Designing a minibinder against an Actinomycetes 2-hydroxy-acid oxidase

Target sequence: MPPADPPDLHLTRAARRAFPGPAALLGDPAHRERSRRYLADLARQAGQELPAGLFDPASGSPGQSYAEMAETLVRELVPPDEPVDLLVLAFSGHDMLPGRATATYLSHVCPGNPLSFAVCDQGSAAPFSGLRIAHAYAASGDCRRAVLIAVEQAVLPYRTPTPGPARHQGVAMLYATTTARPAAPDGNARMTVLRQHPDVAAGDVAALAAAELATLSAGCPDARVVLGAALAAAWPAHPTGRVTVTPPGQPVTGLWWTLLDRTAVGAPRTGPVLAADYDPELRYLCLVGWDDAGTPDDGRPDPGR

Starting binder: GEDGFLDLLKEALEEVQKVFDKLPEEFQDDKYKFDVFLQLPFNGKIINIEVNISPKQLKKMLKAL

A model of the two together, with the target as the first chain:
């Protein structure tokens, strides 16, 4: 079957959530001790000792497992009577609280018992790779709804020279095909482009990103642009008009969190949107865009803004 | 696109299809899902993908890829 034009995948709902509280799994002393032993072994492999107090209930330090974060987001995002055909979880760091196969668990708890992927080891590119899987599956003609979830944990079992992510957080997006799209124009942004460029050196990324954004915005001169922090850092002369730069510290979730932030400068709920990020370790430039049907409401007020 | 990610995923899933094709017909039902772990040599690293998939879902995914 030759490749066809992209199917009309529409971003229809979204959810964002911080997870500062402790994992429910750690309420059981046996599970807590198994988790402590696992993390102590990881710290020893790095030539270190596990930080004291990591499992102190008052601190909540290890955060929640990726499965717990993703399940919470699925329950906020997916009505029980709207089955999902595909679920993709994207992350990069090791889960601090491994316990079972995460893709299997999420398929079980998500309405529709979807085909489920858990994709890691792709840094900030992972959510874009997840969208490529969703786009391909939608081309089959049998996919009505797909969920993409990106998650990060803000703790490591050992010290590193580069700080880990700043917050335990996740973002989830519900995509629907044209035949499953709601009639109302509420939260209905059609995905128009999805591109990943491998093997892009830091010295080359600014020129490539500028060329891509010029091409993609040529038919949409009033498009808003969201840049990942690492892309902006690699592109000092990036445009400033109608551009929002992601705060640093959340390489996997940060771009998407910023995209969905109601209070972000230059983030109206309607109009064309382009989002781009760069992973300097993987040397990967990624871009995605939606037309002017409007991005969905994440269902939560943005606290403290 | 040009990075070969979906081609590598397709190749890995085709190997899984060979295993699933050997299953008895009663296991070709959607209710029999399997946990599959893939390791793809991609972009200078080995990336890990866990897939929870039925034989019917696998056929749909391969048709799409």
């Amino acid at each position: 079957m030759p490749p066809a034009d992209p199917p009309d995948l529409h971003l229809t709902r979204a959810a964002r959530r911080a997870f500062p509280g402790p994992a429910a799994l750690l309420g059981d002393p046996a599970h807590r001790e198994r988790s402590r032993r696992y993390l102590a072994d990881l710290a020893r492999q790095a030539g270190q000792e596990l930080p004291a107090g990591l499992f102190d209930p008052a601190s909540g330090s290890p955060g929640q497992s990726y499965a717990e974060m993703a399940e919470t987001l699925v329950r906020e995002l997916v009505p029980p009577d709207e089955p999902v055909d595909l679920l993709v979880l994207a992350f990069s760091g090791h889960d601090m609280l491994p316990g079972r196969a995460t893709a299997t668990y999420l398929s079980h708890v998500c309405p529709g018992n979807p085909l489920s992927f858990a994709v890691c080891d792709q840094g900030s590119a992972a959510p874009f790779s997840g969208l490529r899987i969703a786009h391909a599956y939608a081309a089959s003609g049998d996919c009505r709804r797909a969920v993409l979830i990106a998650v990060e944990q803000a703790v490591l079992p050992y010290r590193t020279p580069t700080p880990g992510p700043a917050r335990h957080q996740g973002v989830a997006m519900l995509y629907a095909t044209t035949t499953a799209r709601p009639a109302a124009p509420d939260g209905n942004a059609r995905m128009t482009v999805l591109r990943q460029h491998p093997d892009v050196a830091a010295g080359d990324v600014a020129a490539l990103a500028a060329a891509e954004l010029a091409t993609l915005s040529a038919g949409c001169p009033d498009a808003r642009v969201v840049l990942g922090a690492a892309l902006a850092a690699a592109w000092p002369a990036h445009p400033t008009g109608r551009v929002t730069v992601t705060p640093p510290g959340q390489p996997v979730t940060g771009l998407w969190w910023t995209l969905l932030d109601r209070t972000a400068v230059g983030a109206p709920r309607t109009g064309p949107v382009l989002a781009a990020d760069y992973d300097p370790e993987l040397r990967y430039l990624c871009l995605v865009g939606w037309d002017d049907a409007g991005t969905p409401d994440d269902g939560r007020p943005d606290p403290g803004r | 696109g040009e990075d070969g990610f979906l081609d590598l995923l397709k190749e890995a899933l085709e190997e899984v299809q060979k295993v699933f094709d050997k299953l008895p017909e009663e296991f070709q039902d959607d209710k029999y899902k399997f946990d599959v772990f893939l390791q793809l040599p991609f972009n200078g690293k080995i990336i890990n993908i866990e897939v929870n998939i039925s034989p019917k879902q696998l056929k749909k995914m391969l048709k799409a890829l």

Every structure and binding outcome here was predicted from a modelled interface, not measured.

1. The first design combined L6→A and F42→Y. Binder L6, in the first helix, had rested against target R132, and F42, in a loop, against target Y284. The predicted verdict was a large loss. No reliable pose emerged, so neither mutation could be singled out, and the starting sequence remained the working design.

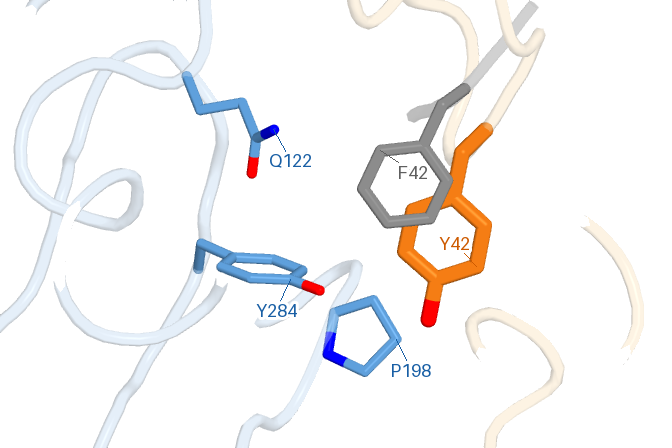
F42→Y near target Q122, P198 and Y284, with the old side chain gray, the new one orange and target residues blue. In every panel, a dashed line is a polar contact in that particular model; some don't hold up in repeat predictions, and the text doesn't count them.

2. Next came F42→E, E50→L and V51→M. F42 had touched target Y284; on the binder's second strand, E50 had hydrogen-bonded to the backbone of target T102–T104, and V51 had met target F117. In the model, the trio appeared to compromise binding severely and was dropped. Without a dependable complex, the cause stayed unclear.

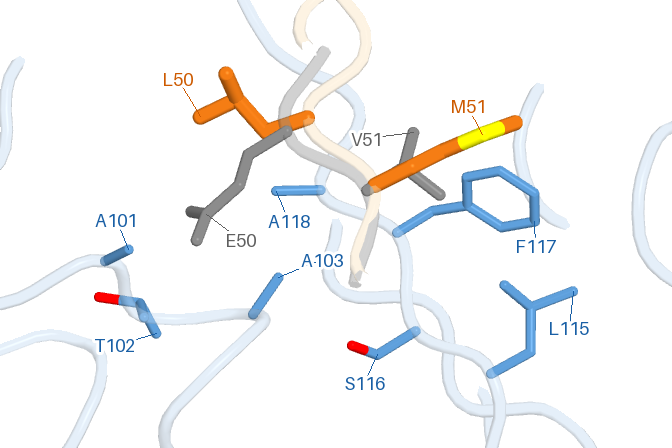
E50→L and V51→M beside target A101–A103 and L115–A118.

3. G1→W replaced a terminal glycine that grazed target R132, while E50→V removed the carboxylate bonded to target T102–T104. The predicted binding outlook was roughly neutral, and neither was kept. W1 lay against target R132, L194 and R195, and V50 retained only the main-chain bond to target A118. Either the glutamate was dispensable or the tryptophan compensated.

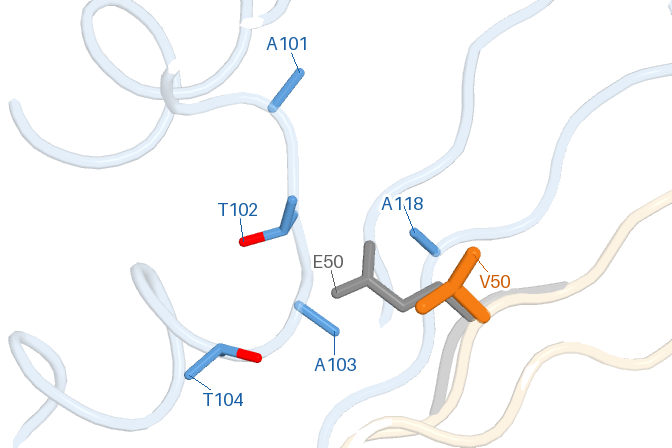
E50→V with target A101–T104 and A118.

4. G4→N changed a binder loop residue with no lasting target contact. The computed verdict was a gain, and this became the working design. N4 made no steady contact either, and binder F5 lost its packing against target R132, so the contacts did not explain the improvement.

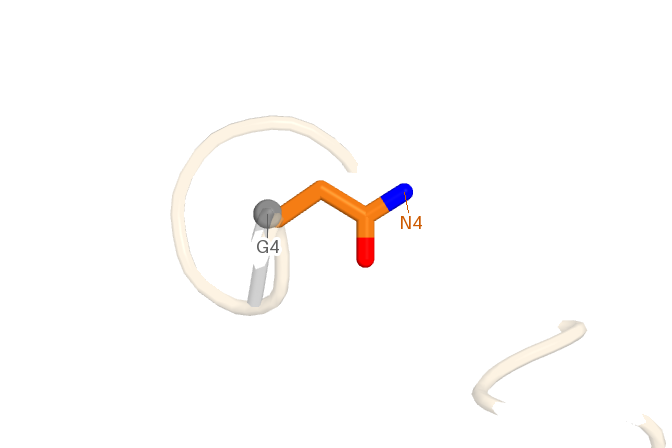
G4→N, with no target residue near enough to draw.

5. E50→G and N52→Y both altered the second strand, where E50 had covered target A101–A103 and N52 had hydrogen-bonded to target T104 and S107. As modelled, the pair appeared to weaken binding and was set aside. Y52 reached target H108 and the backbone pairing survived, but both positions lost their side-chain hydrogen bonds, which probably outweighed the added packing.

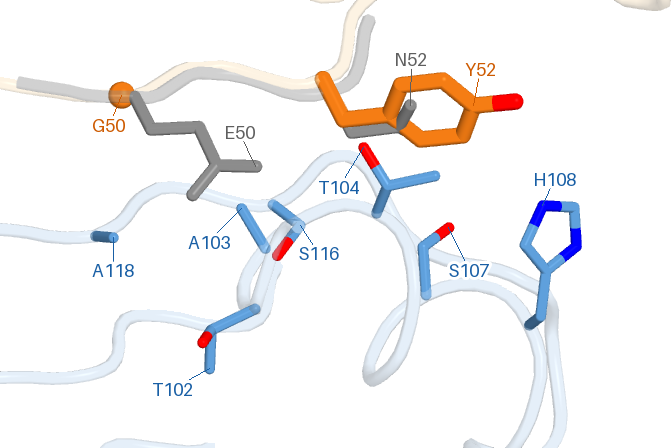
N52→Y and E50→G among target T102–T104, S107, H108, S116 and A118.

6. F5→V shortened a first-helix residue seated against target S129 and I133. The predicted outlook was strongly negative, and F5 stayed. No convincing pose was found; a small, β-branched valine probably could not fill the ring's space, and it also suits a helix poorly.

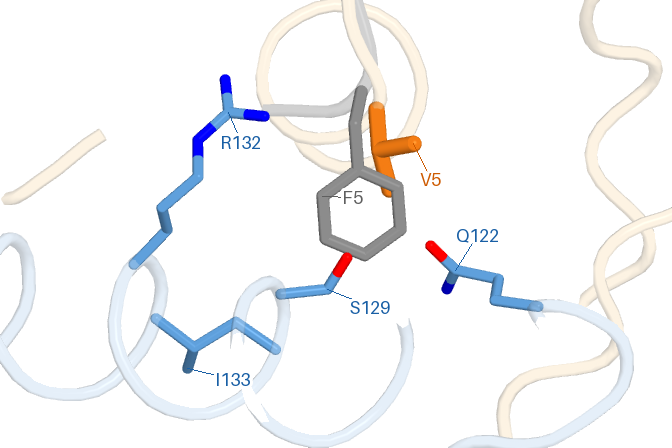
F5→V laid onto the earlier pose, beside target Q122, S129, R132 and I133.

7. K33→D was paired with Q57→W. K33, on the first strand, had hydrogen-bonded to target S107 and the backbone of N113 and P114; Q57, in the second helix, had touched target L115. The verdict was a large predicted loss, and the design was discarded. D33 held no stable contact, while W57 settled on target Y137. Binder K60 lost Y137 and M61 lost target F117, suggesting that crowding by tryptophan compounded the missing bonds.

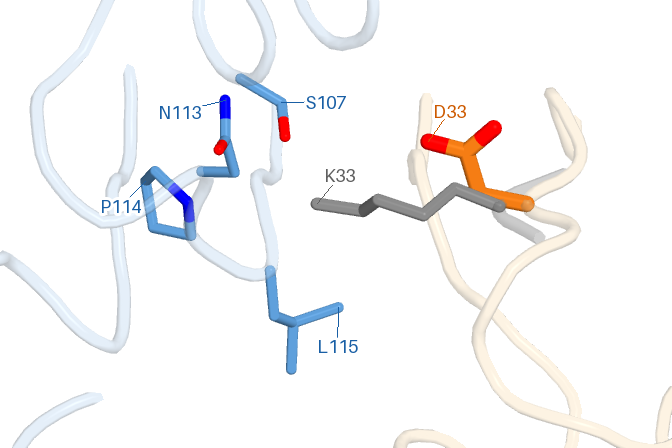
K33→D near target S107 and N113–L115.

8. This design carried D3→S, F42→M and N52→A. D3 had formed a salt bridge with target R132 and a hydrogen bond with target Y284, which F42 also touched; N52 had bonded to target T104 and S107. By the calculation, binding appeared to suffer, so none was retained. M42 still met Y284, but S3 only brushed it, and A52 kept just its backbone bond and some packing. The lost polar contacts were the likeliest cost.

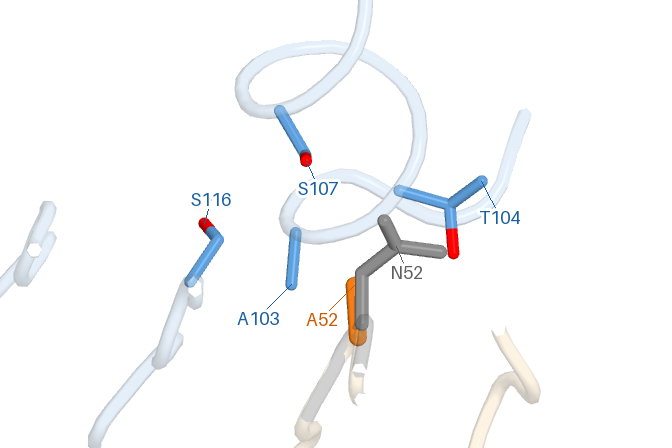
N52→A with target A103, T104, S107 and S116.

9. M61→R changed a second-helix residue nestled among target L115, F117 and Y137. The computed outlook was much poorer, and the working design stood. There was no trustworthy pose, plausibly because this hydrophobic patch offered little to offset burying a charge.

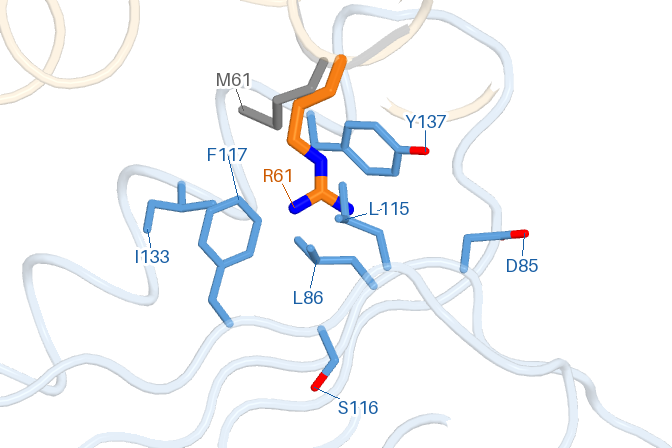
M61→R laid onto the earlier pose, near target L115, F117, I133 and Y137.

10. F5→M, L9→Y and V51→M changed three hydrophobic contacts: F5 with target S129 and I133, L9 with target F117 and I133, and V51 with F117. The modelled verdict was a heavy loss, and all were dropped. The binder could not be placed reliably. This surface may have needed particular shapes as well as hydrophobicity.

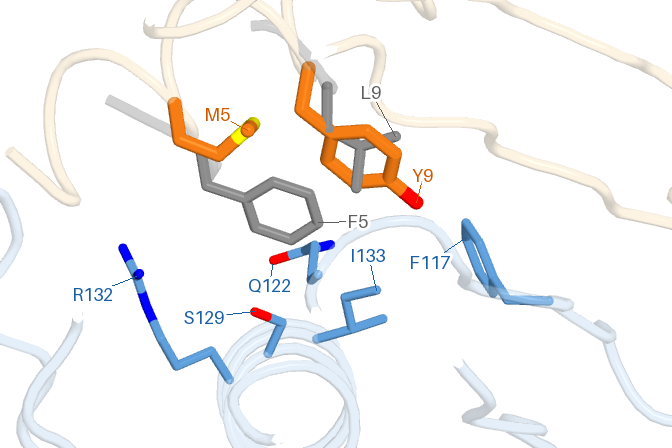
F5→M and L9→Y laid onto the earlier pose, with target F117, S129 and I133.

11. F5→I came with A64→L and L65→A at the binder's C-terminus. F5 had contacted target S129 and I133, A64 had met target Y137 and S140, and L65 had skimmed target A136. In the prediction, these appeared to impair binding badly and were not kept. No clear pose resulted. Losing F5 might have sufficed, as with valine, but it was not isolated here.

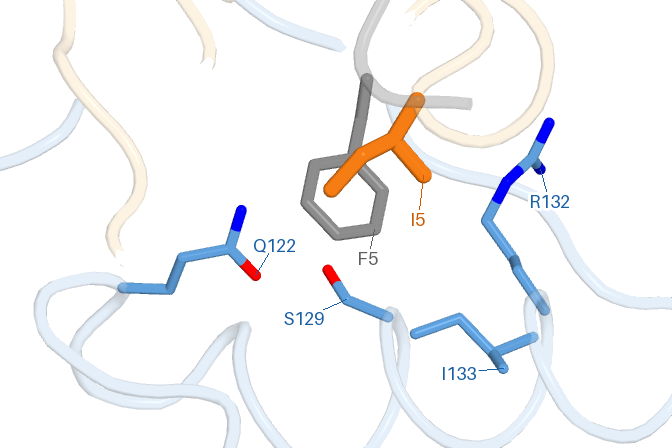
F5→I beside target Q122, S129, R132 and I133.

12. G1→S and I46→P altered loop residues that only grazed target Q196 and D121, respectively. The predicted outlook was positive, and both entered the working design. S1 leaned on target R132 and hydrogen-bonded to the Q196 backbone, while P46 remained peripheral. Binder K60 gained a salt bridge to target D142, although binder K45 and I47 lost some packing. The new polar contacts may have helped, as may a loop stiffened by proline.

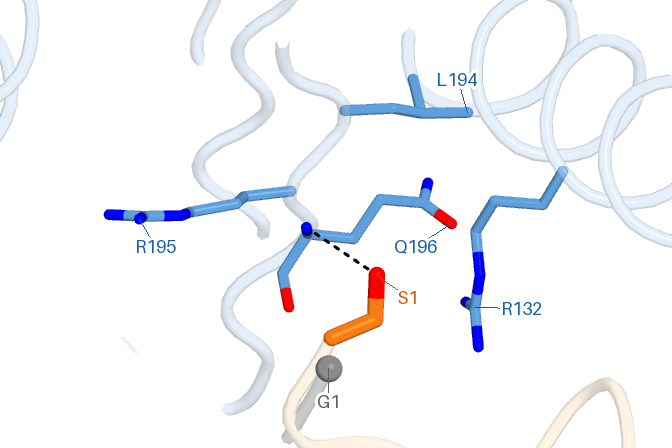
G1→S with target R132 and L194–Q196.

13. K33→D, F42→E and M61→I followed. K33 had bonded to target S107, N113 and P114, F42 had touched target Y284, and M61 had met target L115, F117 and Y137. The verdict was a predicted gain, and all three were carried forward. D33 hardly reached the target, E42 lay against target P198, and I61 kept L115 and Y137. Binder K31 took over the bonds of K33, perhaps explaining why aspartate was tolerated here, while binder F5 and L6 added contacts with target Q122 and I133, respectively. K33→D and F42→E had each appeared in much poorer designs, so context probably mattered.

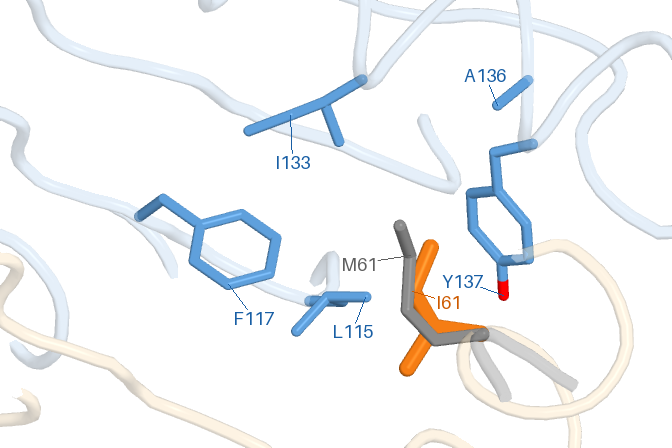
M61→I among target L115, F117, I133, A136 and Y137.

14. N52→S shortened the side chain bonded to target T104 and S107. As computed, it appeared to be neutral for binding, and N52 stayed. S52 lost S107 but kept the T104 hydrogen bond and the backbone pairing with target S116, which apparently sufficed. Tyrosine and alanine had both lacked that T104 bond.

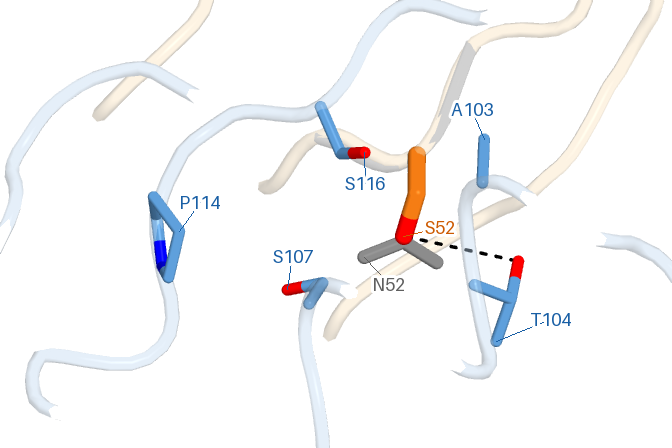
N52→S near target A103, T104, S107, P114 and S116.

15. F5→S, E50→V and N52→K were made together. F5 had sat against target Q122, S129 and I133, E50 against target A101–A103, and N52 against target A103, T104 and S107. The modelled outlook was sharply negative, and the design was rejected. No credible pose remained to inspect. Since E50→V had been tolerated alongside G1→W, suspicion fell more on the missing ring or the long, charged lysine.

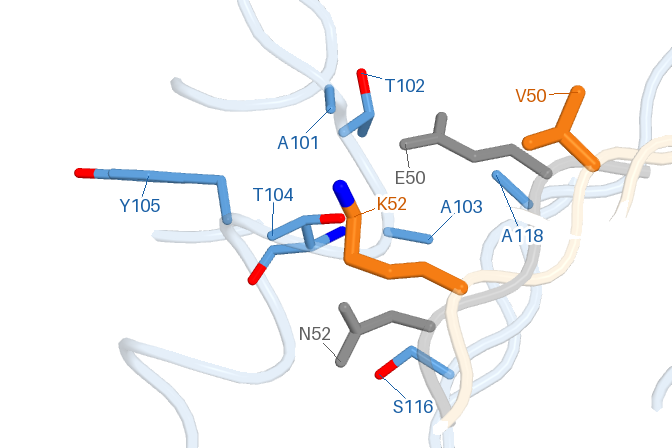
E50→V and N52→K laid onto the earlier pose, beside target A101–Y105, S116 and A118.

16. N43→H replaced a loop residue hydrogen-bonded to the backbone of target D121. The predicted verdict was little change, and the working design stood. H43 rested on target L282 and Y284 instead, seemingly an even trade of a hydrogen bond for packing.

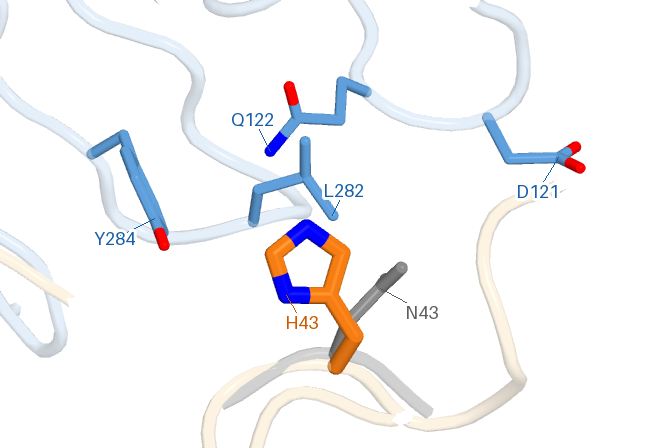
N43→H with target D121, Q122, L282 and Y284.

Design 13 was the best overall, carrying G1→S, G4→N, K33→D, F42→E, I46→P and M61→I. Its interface was modelled with confidence, and it was predicted to bind far better than the start.

Final binder: SEDNFLDLLKEALEEVQKVFDKLPEEFQDDKYDFDVFLQLPENGKPINIEVNISPKQLKKILKAL

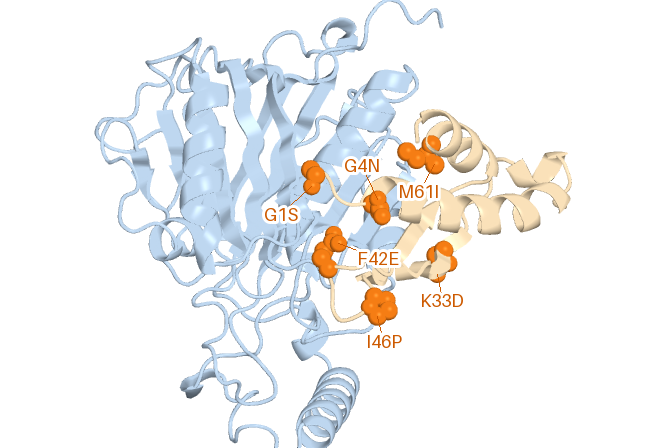
The final complex, with the target pale blue, the binder pale orange and side chains that differ from the start as orange spheres.

The predictions favored a binder strand pairing through positions 48, 50 and 52 with the backbone of target C120, A118 and S116. Around it, hydrophobic F5, L6, L9, I49, V51, I53 and I61 covered target L115, F117, V119, I133 and Y137. Single mutations made the clearest case for phenylalanine at binder position 5 and against arginine at 61, where nonpolar methionine or isoleucine fitted. Position 52 suited a small hydrogen-bonding residue, asparagine or serine, facing target T104.

At the rim, the favored models had binder D3 paired with target R132, a binder lysine reaching target S107 and the N113–P114 backbone, and second-helix lysines near target D142, though none was tested alone. Asparagine was preferred to glycine at binder position 4, and positions 1, 42, 43 and 46 allowed some variety. The predictions argued against replacing F5 or putting charge on the hydrophobic patch and, less certainly, against methionine at 51, tryptophan at 57, or stripping several polar contacts at once.